Student: The target is a GNAT-family acetyltransferase from Bacillota, possibly just one domain of it, and the binder is a nanobody.

Target: MEIYEVEKRTAQLLTSLLDIWEGSVRATHHFLSDAEIDRIREYVPQALTGVKHLIVAKNDRGEPVAFMGTDLDEQGDPYPLLYMKLM

Starting nanobody: QVQLQQSGGGLVQAGGSLRLSCAASGRTSRIIVTGWFRQAPGKEREFVGGIFLPIDLPTYADSVRGRFTISRDDAKATVYLQMNSLKPEDTAVYYCATLHNLGFFDSPEAYRIWGQGTQVTVSS

Folding the sequences together gives this model.
Amino acid sequence: MEIYEVEKRTAQLLTSLLDIWEGSVRATHHFLSDAEIDRIREYVPQALTGVKHLIVAKNDRGEPVAFMGTDLDEQGDPYPLLYMKLM
Amino acid sequence: QVQLQQSGGGLVQAGGSLRLSCAASGRTSRIIVTGWFRQAPGKEREFVGGIFLPIDLPTYADSVRGRFTISRDDAKATVYLQMNSLKPEDTAVYYCATLHNLGFFDSPEAYRIWGQGTQVTVSS
Repeated sequence: MEIYEVEKRTAQLLTSLLDIWEGSVRATHHFLSDAEIDRIREYVPQALTGVKHLIVAKNDRGEPVAFMGTDLDEQGDPYPLLYMKLM
Repeated sequence: QVQLQQSGGGLVQAGGSLRLSCAASGRTSRIIVTGWFRQAPGKEREFVGGIFLPIDLPTYADSVRGRFTISRDDAKATVYLQMNSLKPEDTAVYYCATLHNLGFFDSPEAYRIWGQGTQVTVSS
């Protein structure tokens, strides 16, 4: 398991992170309808591109399995949300 | 950092209306979600509704859907809870809270920054 800060946010990476985000949200946000999740999903790539620091965990095969974002002021959000691939 | 100031509560007859305000100050541009919760005496804090601000997407708990509306005034960094057709069971202290992460939660534990609370009392 390796944790790193992303230097280049490629389209392939963002697609992988979006899938992690969606899987996590569908498992934990039962009050949101499928339609509501789909609408928020359209925004998520913009947020992943715009967050100051993007931190990714990858498995031994180099596949992303978790991520979090943090903001400009090093201090970031007090409780940045970690999204994890669920099985 | 962000502070939340609430206003607009009070006493109202059943069937009446109230509008609650949640005014944010500080670094408000980082707010992603404003949520509304309520707590009746002897009960746990429960989700009422919230708004995912980047796309203006409100959602509501089933108990208030169709009666409550969430809106915002971005220039004032203020979110409103318009409560119509109020019932005695809506009596509670109402709280707003903010979430700065990519998420939209109905659990109070996910929210870090809270308003001070506003009493709403609905008489029969």

What is the site like?

Tutor: It spans helices, strands and loops, mixing hydrophobic side chains such as the target's Phe31, Leu32, Ile40 and Leu81 with acidic ones such as Glu36 and Asp71. Numbering is sequential along each chain, not an antibody scheme. Every structure and binding effect here is computed, not measured.

Student: What do L57I and F104Q do to the interaction?

Tutor: They are predicted to loosen it greatly. The binder's Leu57, in CDR2, lies against the target's Glu36, Arg39 and Ile40, while its Phe104, in CDR3, covers the target's Phe31 and Leu32. The candidate has no reliable pose. Polar glutamine may suit that oily patch poorly, but either change could be responsible.

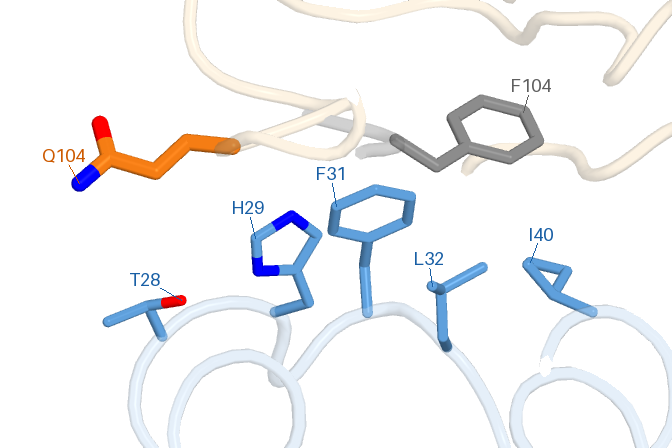
F104Q overlaid on the earlier pose near the target's Phe31 and Leu32, with the old side chain gray, the new one orange and target residues blue. In every panel, a dashed line is a polar contact in that particular model; some don't hold up in repeat predictions, and the text doesn't count them.

Student: Do I32L, T59D, F105I and R112Y improve binding, or are they a liability?

Tutor: They're a large predicted liability, leaving the binder's placement uncertain. Its Thr59 hydrogen-bonds to the target's Glu36, which aspartate might repel. However, the binder's Phe105 also gives up a ring touching the target's His29 and Leu81, so blame can't be assigned among the four.

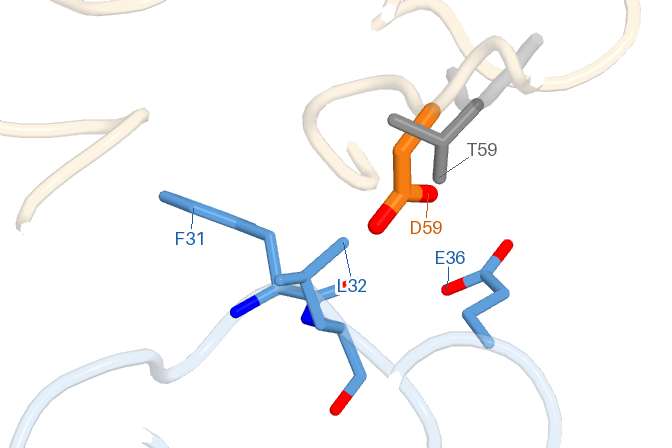
T59D beside the target's Phe31, Leu32 and Glu36.

Student: Can you tell me whether R30Y with F52D improves or worsens binding?

Tutor: It worsens predicted binding severely, and no dependable pose emerges. The binder's Arg30, in CDR1, forms salt bridges with the target's Asp71 and Asp73, which tyrosine cannot do. Aspartate also puts a charge where the binder's Phe52 meets the target's Ile40 and Tyr43. Both plausibly hurt.

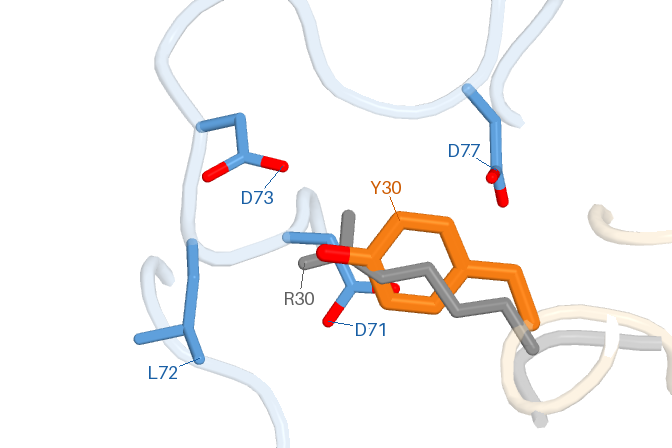
R30Y overlaid on the earlier pose near the target's Asp71 and Asp73.

Student: How would you classify L102Q with F104L: enhancing, neutral or detrimental?

Tutor: Strongly detrimental to predicted affinity. The binder's Leu102 rests on the target's Ala47 and Tyr83. Glutamine makes that spot polar, while leucine removes the neighbouring ring at 104. Poorer hydrophobic packing is a reasonable guess, though there is no trustworthy pose to confirm it.

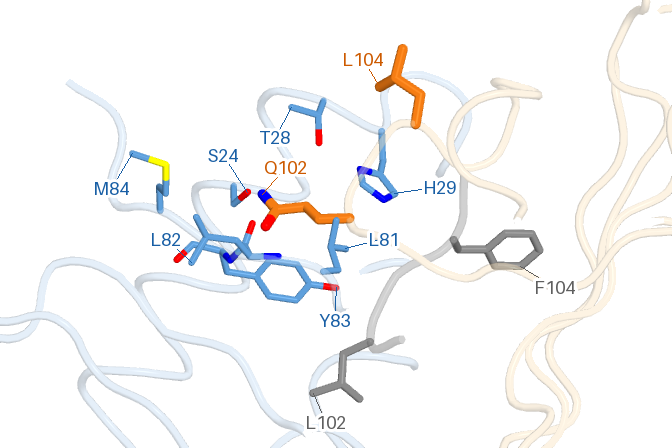
L102Q and F104L overlaid on the earlier pose near the target's His29, Leu81 and Tyr83.

Student: Does I55R push affinity up or down?

Tutor: Down, in the prediction. The binder's Ile55, in CDR2, sits against the target's Arg39 and Ile40. The new pose is uncertain, but arginine probably trades a compact hydrophobic contact for repulsion from Arg39.

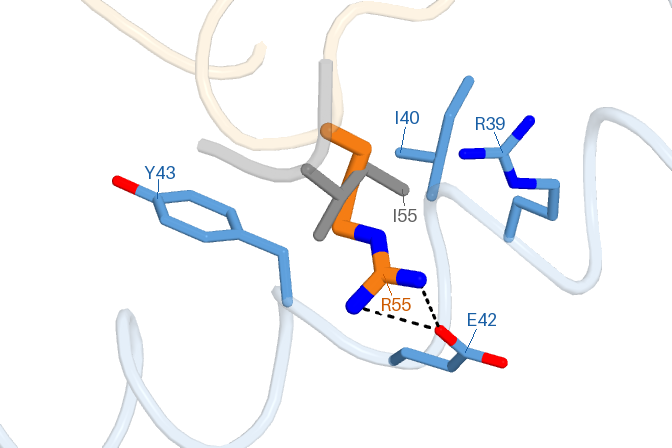
I55R beside the target's Arg39, Ile40 and Tyr43.

Student: Do L57Y and F104Y make it bind better?

Tutor: No, it is predicted to bind far worse, with no clear placement. Tyrosine may crowd the target helix bearing Glu36 and Ile40 where leucine fits, or its hydroxyl at 104 may be unwelcome near the target's Phe31 and Leu32.

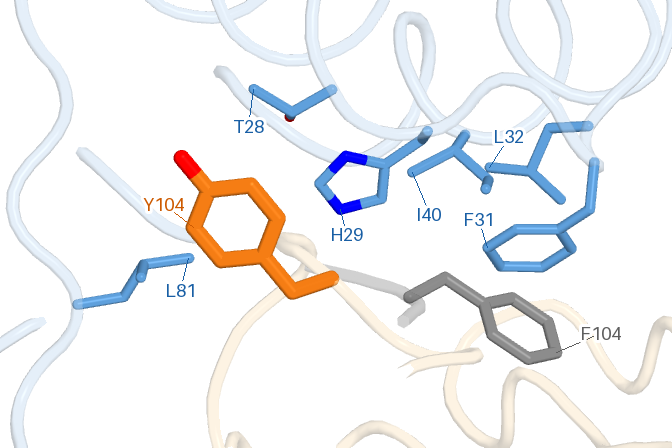
F104Y overlaid on the earlier pose near the target's His29, Phe31 and Leu32.

Student: What does F104S alone do to the interaction?

Tutor: It loosens the modelled interaction sharply, and the pose becomes unreliable. The binder's Phe104 hydrogen-bonds to the target's His29 through its backbone, which serine could also do. That points to the ring, lying over the target's Phe31 and Leu32, as the important loss.

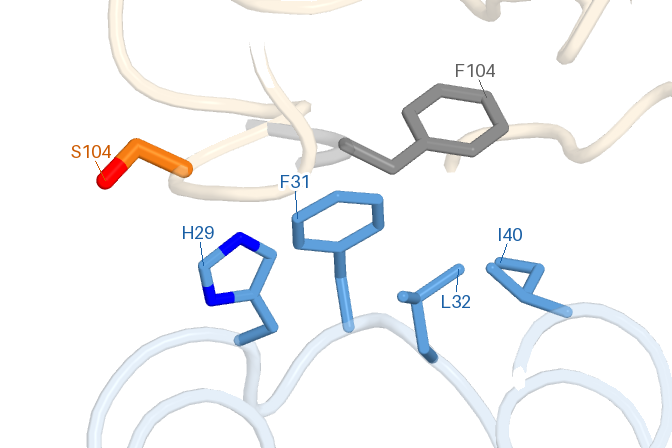
F104S overlaid on the earlier pose near the target's Phe31 and Leu32.

Student: Is R112N an improvement or a liability?

Tutor: A predicted liability. The binder's Arg112, in CDR3, leans on the target's Pro78 and Tyr79, whereas the shorter asparagine makes no lasting contact. The salt bridge from the binder's Arg30 to the target's Asp73 also goes, so the cost may be indirect. The starting nanobody remains the best design so far.

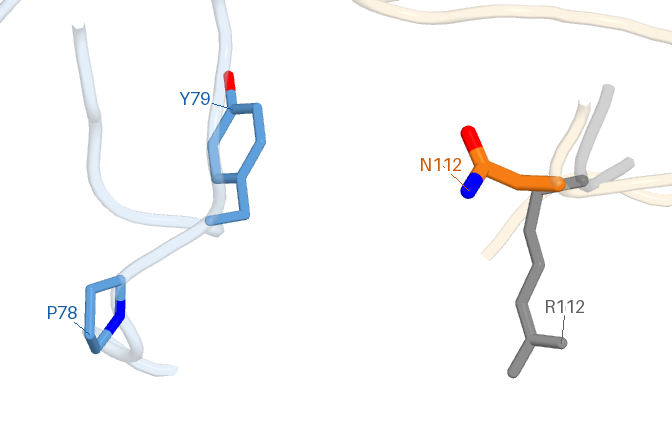
R112N beside the target's Pro78 and Tyr79.

Student: Do H100Y, L102I, G103H and F104Y improve or worsen binding?

Tutor: They worsen it, as modelled. CDR3 finds new target partners: Tyr100 meets Tyr79, Ile102 meets Trp21 and Leu82, and His103 meets Met84. But positions 102 and 103 lose their backbone hydrogen bonds to the target's Tyr83, and the ring at 104 leaves the target's Phe31 and Leu32. The new packing apparently doesn't compensate.

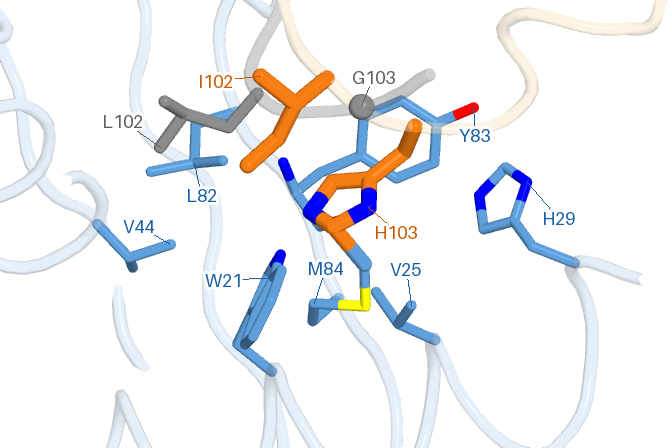
L102I and G103H near the target's Trp21, Leu82, Tyr83 and Met84.

Student: How would you classify F52L, L57M, T59I and N101V together?

Tutor: Strongly enhancing for predicted affinity, making this the best design so far. The binder's Leu52 still touches the target's Ile40, and flexible Met57 keeps leucine's partners. Ile59 retains the target's Phe31 and Leu32 but cannot hydrogen-bond to its Glu36, which now pairs with the binder's framework Arg65. The binder's Val101 swaps a hydrogen bond to the target's Tyr79 backbone for packing on Leu81 and Leu82. No single change can claim the gain.

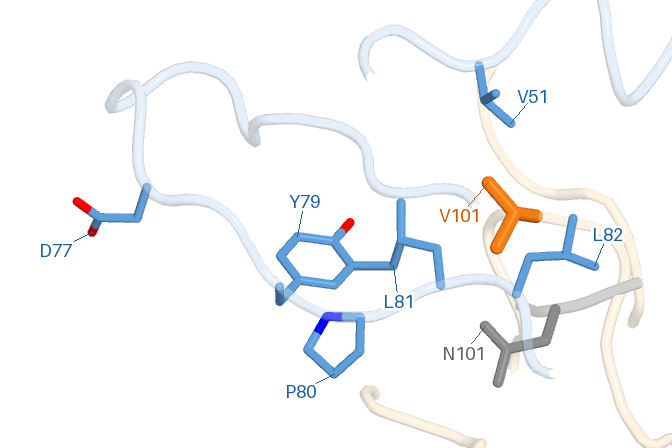
N101V near the target's Tyr79, Leu81 and Leu82.

Student: From that design, do P58A and R112Y push affinity up or down?

Tutor: Up, by prediction, and both are carried forward. The binder's residue 58 only grazes the target's Glu36 before and after, and Tyr112 loses arginine's contact with the target's Tyr79. The contacts don't explain this result, though they suggest that touching Tyr79 from 112 is dispensable.

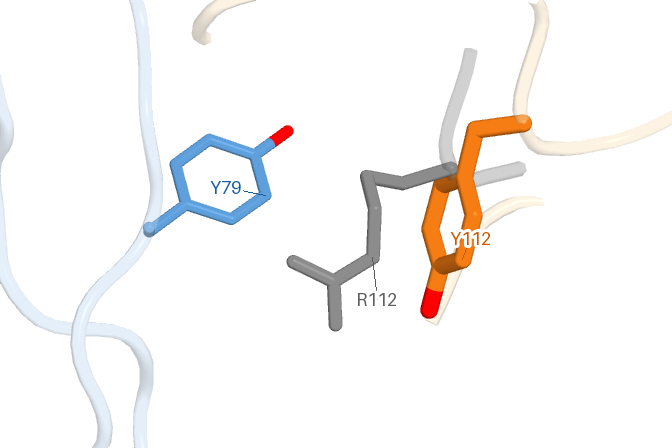
R112Y beside the target's Tyr79.

Student: Do P54Q and I55V make it bind better?

Tutor: No, computed binding is worse, so neither stays. The binder's Gln54 adds a hydrogen bond to the target's Tyr43, which proline only rested against. But the shorter Val55 no longer reaches the target's Ile40, and the binder's Arg27 loses a salt bridge to the target's Glu74. Those losses, or the loss of proline's rigidity, may outweigh the new bond.

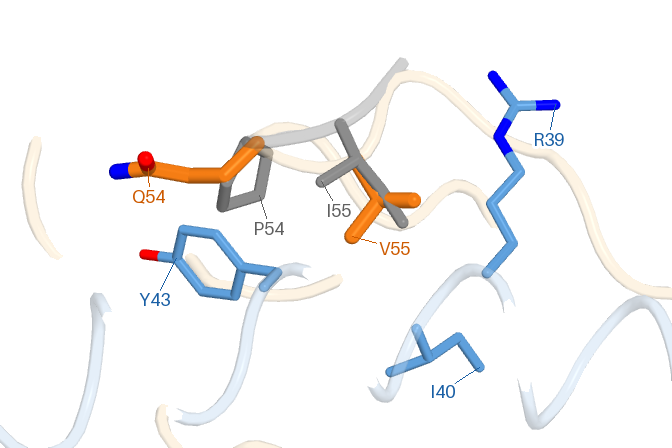
P54Q and I55V beside the target's Arg39, Ile40 and Tyr43.

Student: What does the reversion V101N do to the interaction?

Tutor: It tightens the predicted interaction, giving a new best design so far. Valine offers only packing on the target's Leu81 and Leu82. Asparagine lies against Leu82 and Tyr83 and hydrogen-bonds to the Tyr83 backbone, while the binder's His100 pairs backbone to backbone with the target's Leu82. A polar side chain seems to suit this strand, so the earlier gain probably came from valine's companion changes.

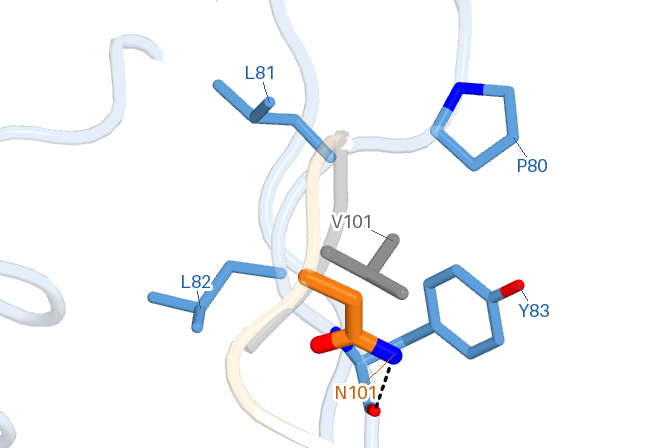
V101N beside the target's Leu81, Leu82 and Tyr83.

Student: Are the reversions M57L and I59T an improvement or a liability?

Tutor: A major predicted liability, so they are dropped. The binder's Leu57 touches the same residues as methionine, and Thr59 regains its hydrogen bond to the target's Glu36. Farther away, the binder's Arg30 loses its salt bridge to the target's Asp71. Local contacts don't explain the drop, but Met57 and Ile59 together may seat the whole binder better.

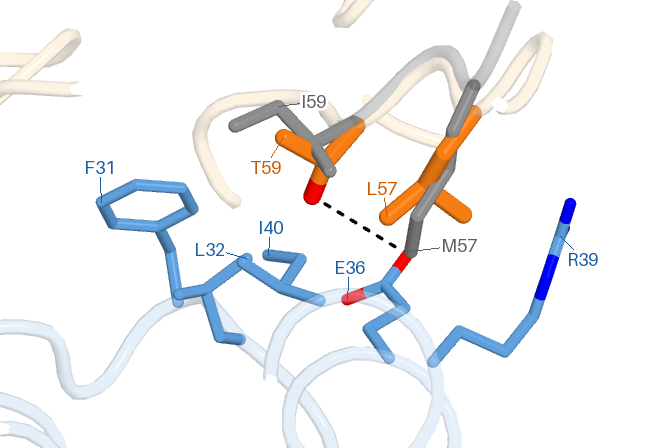
M57L and I59T near the target's Leu32, Glu36, Arg39 and Ile40.

Student: Do L52V and H100R improve or worsen binding?

Tutor: They improve predicted binding, and this becomes the best design so far. The binder's Arg100 keeps histidine's contact with the target's Leu81 and backbone pairing with Leu82, and its long chain also reaches Tyr79. The smaller Val52 withdraws from the target's Ile40, which the binder's Leu102 now touches. Either the extra reach or that repacking could help.

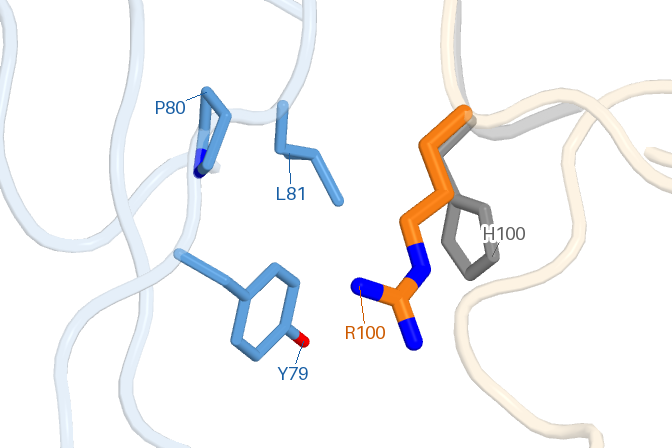
H100R beside the target's Tyr79, Pro80 and Leu81.

Student: How would you classify R27Q with R30G?

Tutor: Highly detrimental in the prediction, so the arginines stay. The binder's Arg27 forms a salt bridge with the target's Glu74, which glutamine hardly reaches. Its Arg30 pairs with the target's Asp71 and lies along Tyr79 and Leu81, all lost with glycine. CDR3's hydrogen bonds to the target's Leu82 and Tyr83 vanish too, suggesting that CDR1 helps hold it in place.

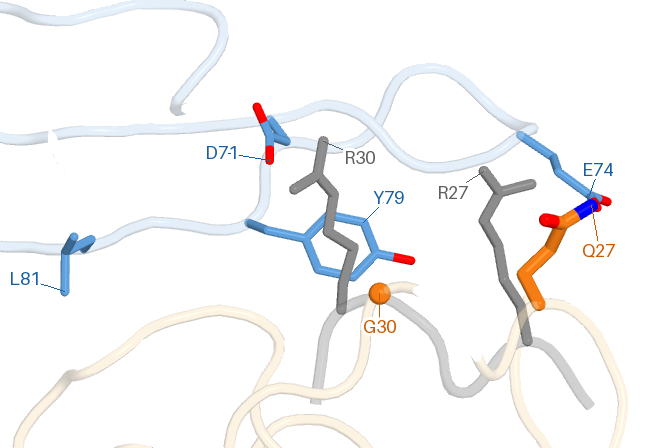
R27Q and R30G near the target's Asp71, Glu74, Tyr79 and Leu81.

Student: Do M57Y and A58K push affinity up or down?

Tutor: Far down, as computed, with no convincing pose, and neither is kept. The binder's Met57 fits along the target's Glu36, Arg39 and Ile40, where a rigid ring may be too bulky. That matches the earlier candidate with Tyr57, though neither isolates it, and Lys58 may contribute.

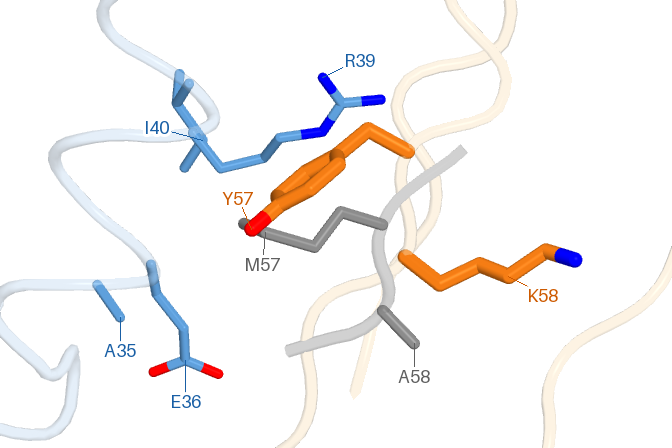
M57Y and A58K near the target's Glu36, Arg39 and Ile40.

Student: Do R100I, L102F, F104W and D106E make it bind better?

Tutor: No, it is expected to bind much worse. The binder's Glu106 gains hydrogen bonds to the target's His30 and Phe31. However, backbone hydrogen bonds disappear between binder 100 and target Leu82, 102 and Trp21, and 104 and His29. The binder's Trp104 also abandons the target's Tyr83 and Met84 for Thr28. The bulkier rings may displace CDR3.

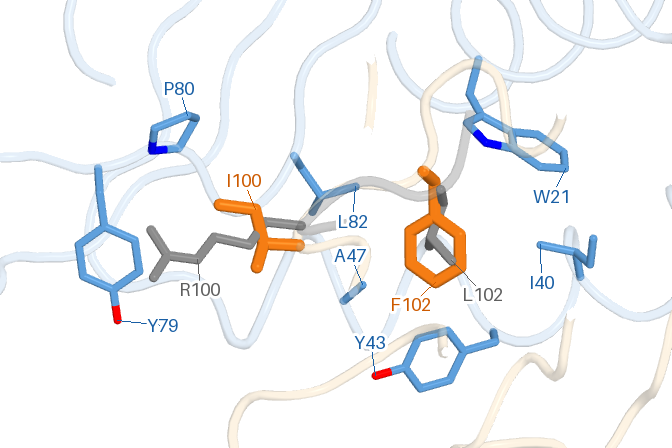
R100I and L102F near the target's Trp21, Ile40, Tyr79 and Leu82.

Student: Which design is best overall?

Tutor: The one carrying F52V, L57M, P58A, T59I, H100R and R112Y. It is predicted to bind far better than the start, with a confidently modelled interface.

Final nanobody: QVQLQQSGGGLVQAGGSLRLSCAASGRTSRIIVTGWFRQAPGKEREFVGGIVLPIDMAIYADSVRGRFTISRDDAKATVYLQMNSLKPEDTAVYYCATLRNLGFFDSPEAYYIWGQGTQVTVSS

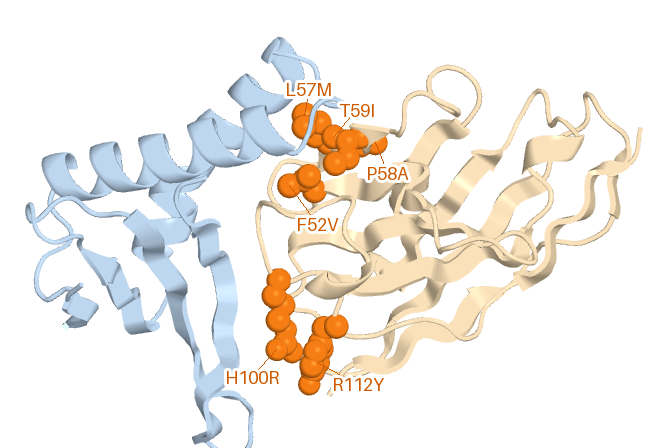
The whole final complex, with the target pale blue, the binder pale orange and side chains that differ from the start as orange spheres.

Student: So what does this target want from a binder?

Tutor: The predictions favor a CDR3 that hydrogen-bonds to the target's strand backbone, with Arg100 at Leu82 and Asn101 at Tyr83. Next to these come hydrophobic side chains: the binder's Leu102 against the target's Ile40, Tyr43 and Val44, Phe104 against Tyr83 and Met84, and Phe105 against His29 and Leu32.

In CDR2, they favor nonpolar residues of moderate size, Pro54, Ile55, Met57 and Ile59, along the target's surface from Leu32 to Tyr43. The target's acidic Glu74, Asp71 and Glu36 suit the binder's Arg27, Arg30 and Arg65, respectively.

They disfavor arginine at binder position 55, serine at 104 and asparagine at 112. On less direct evidence from combined changes, avoid aspartate at 52 or 59, tyrosine at 57, other replacements at 102 and 104, and removing the CDR1 arginines. A new hydrogen bond is no guarantee of a gain when packing or backbone pairing is lost elsewhere.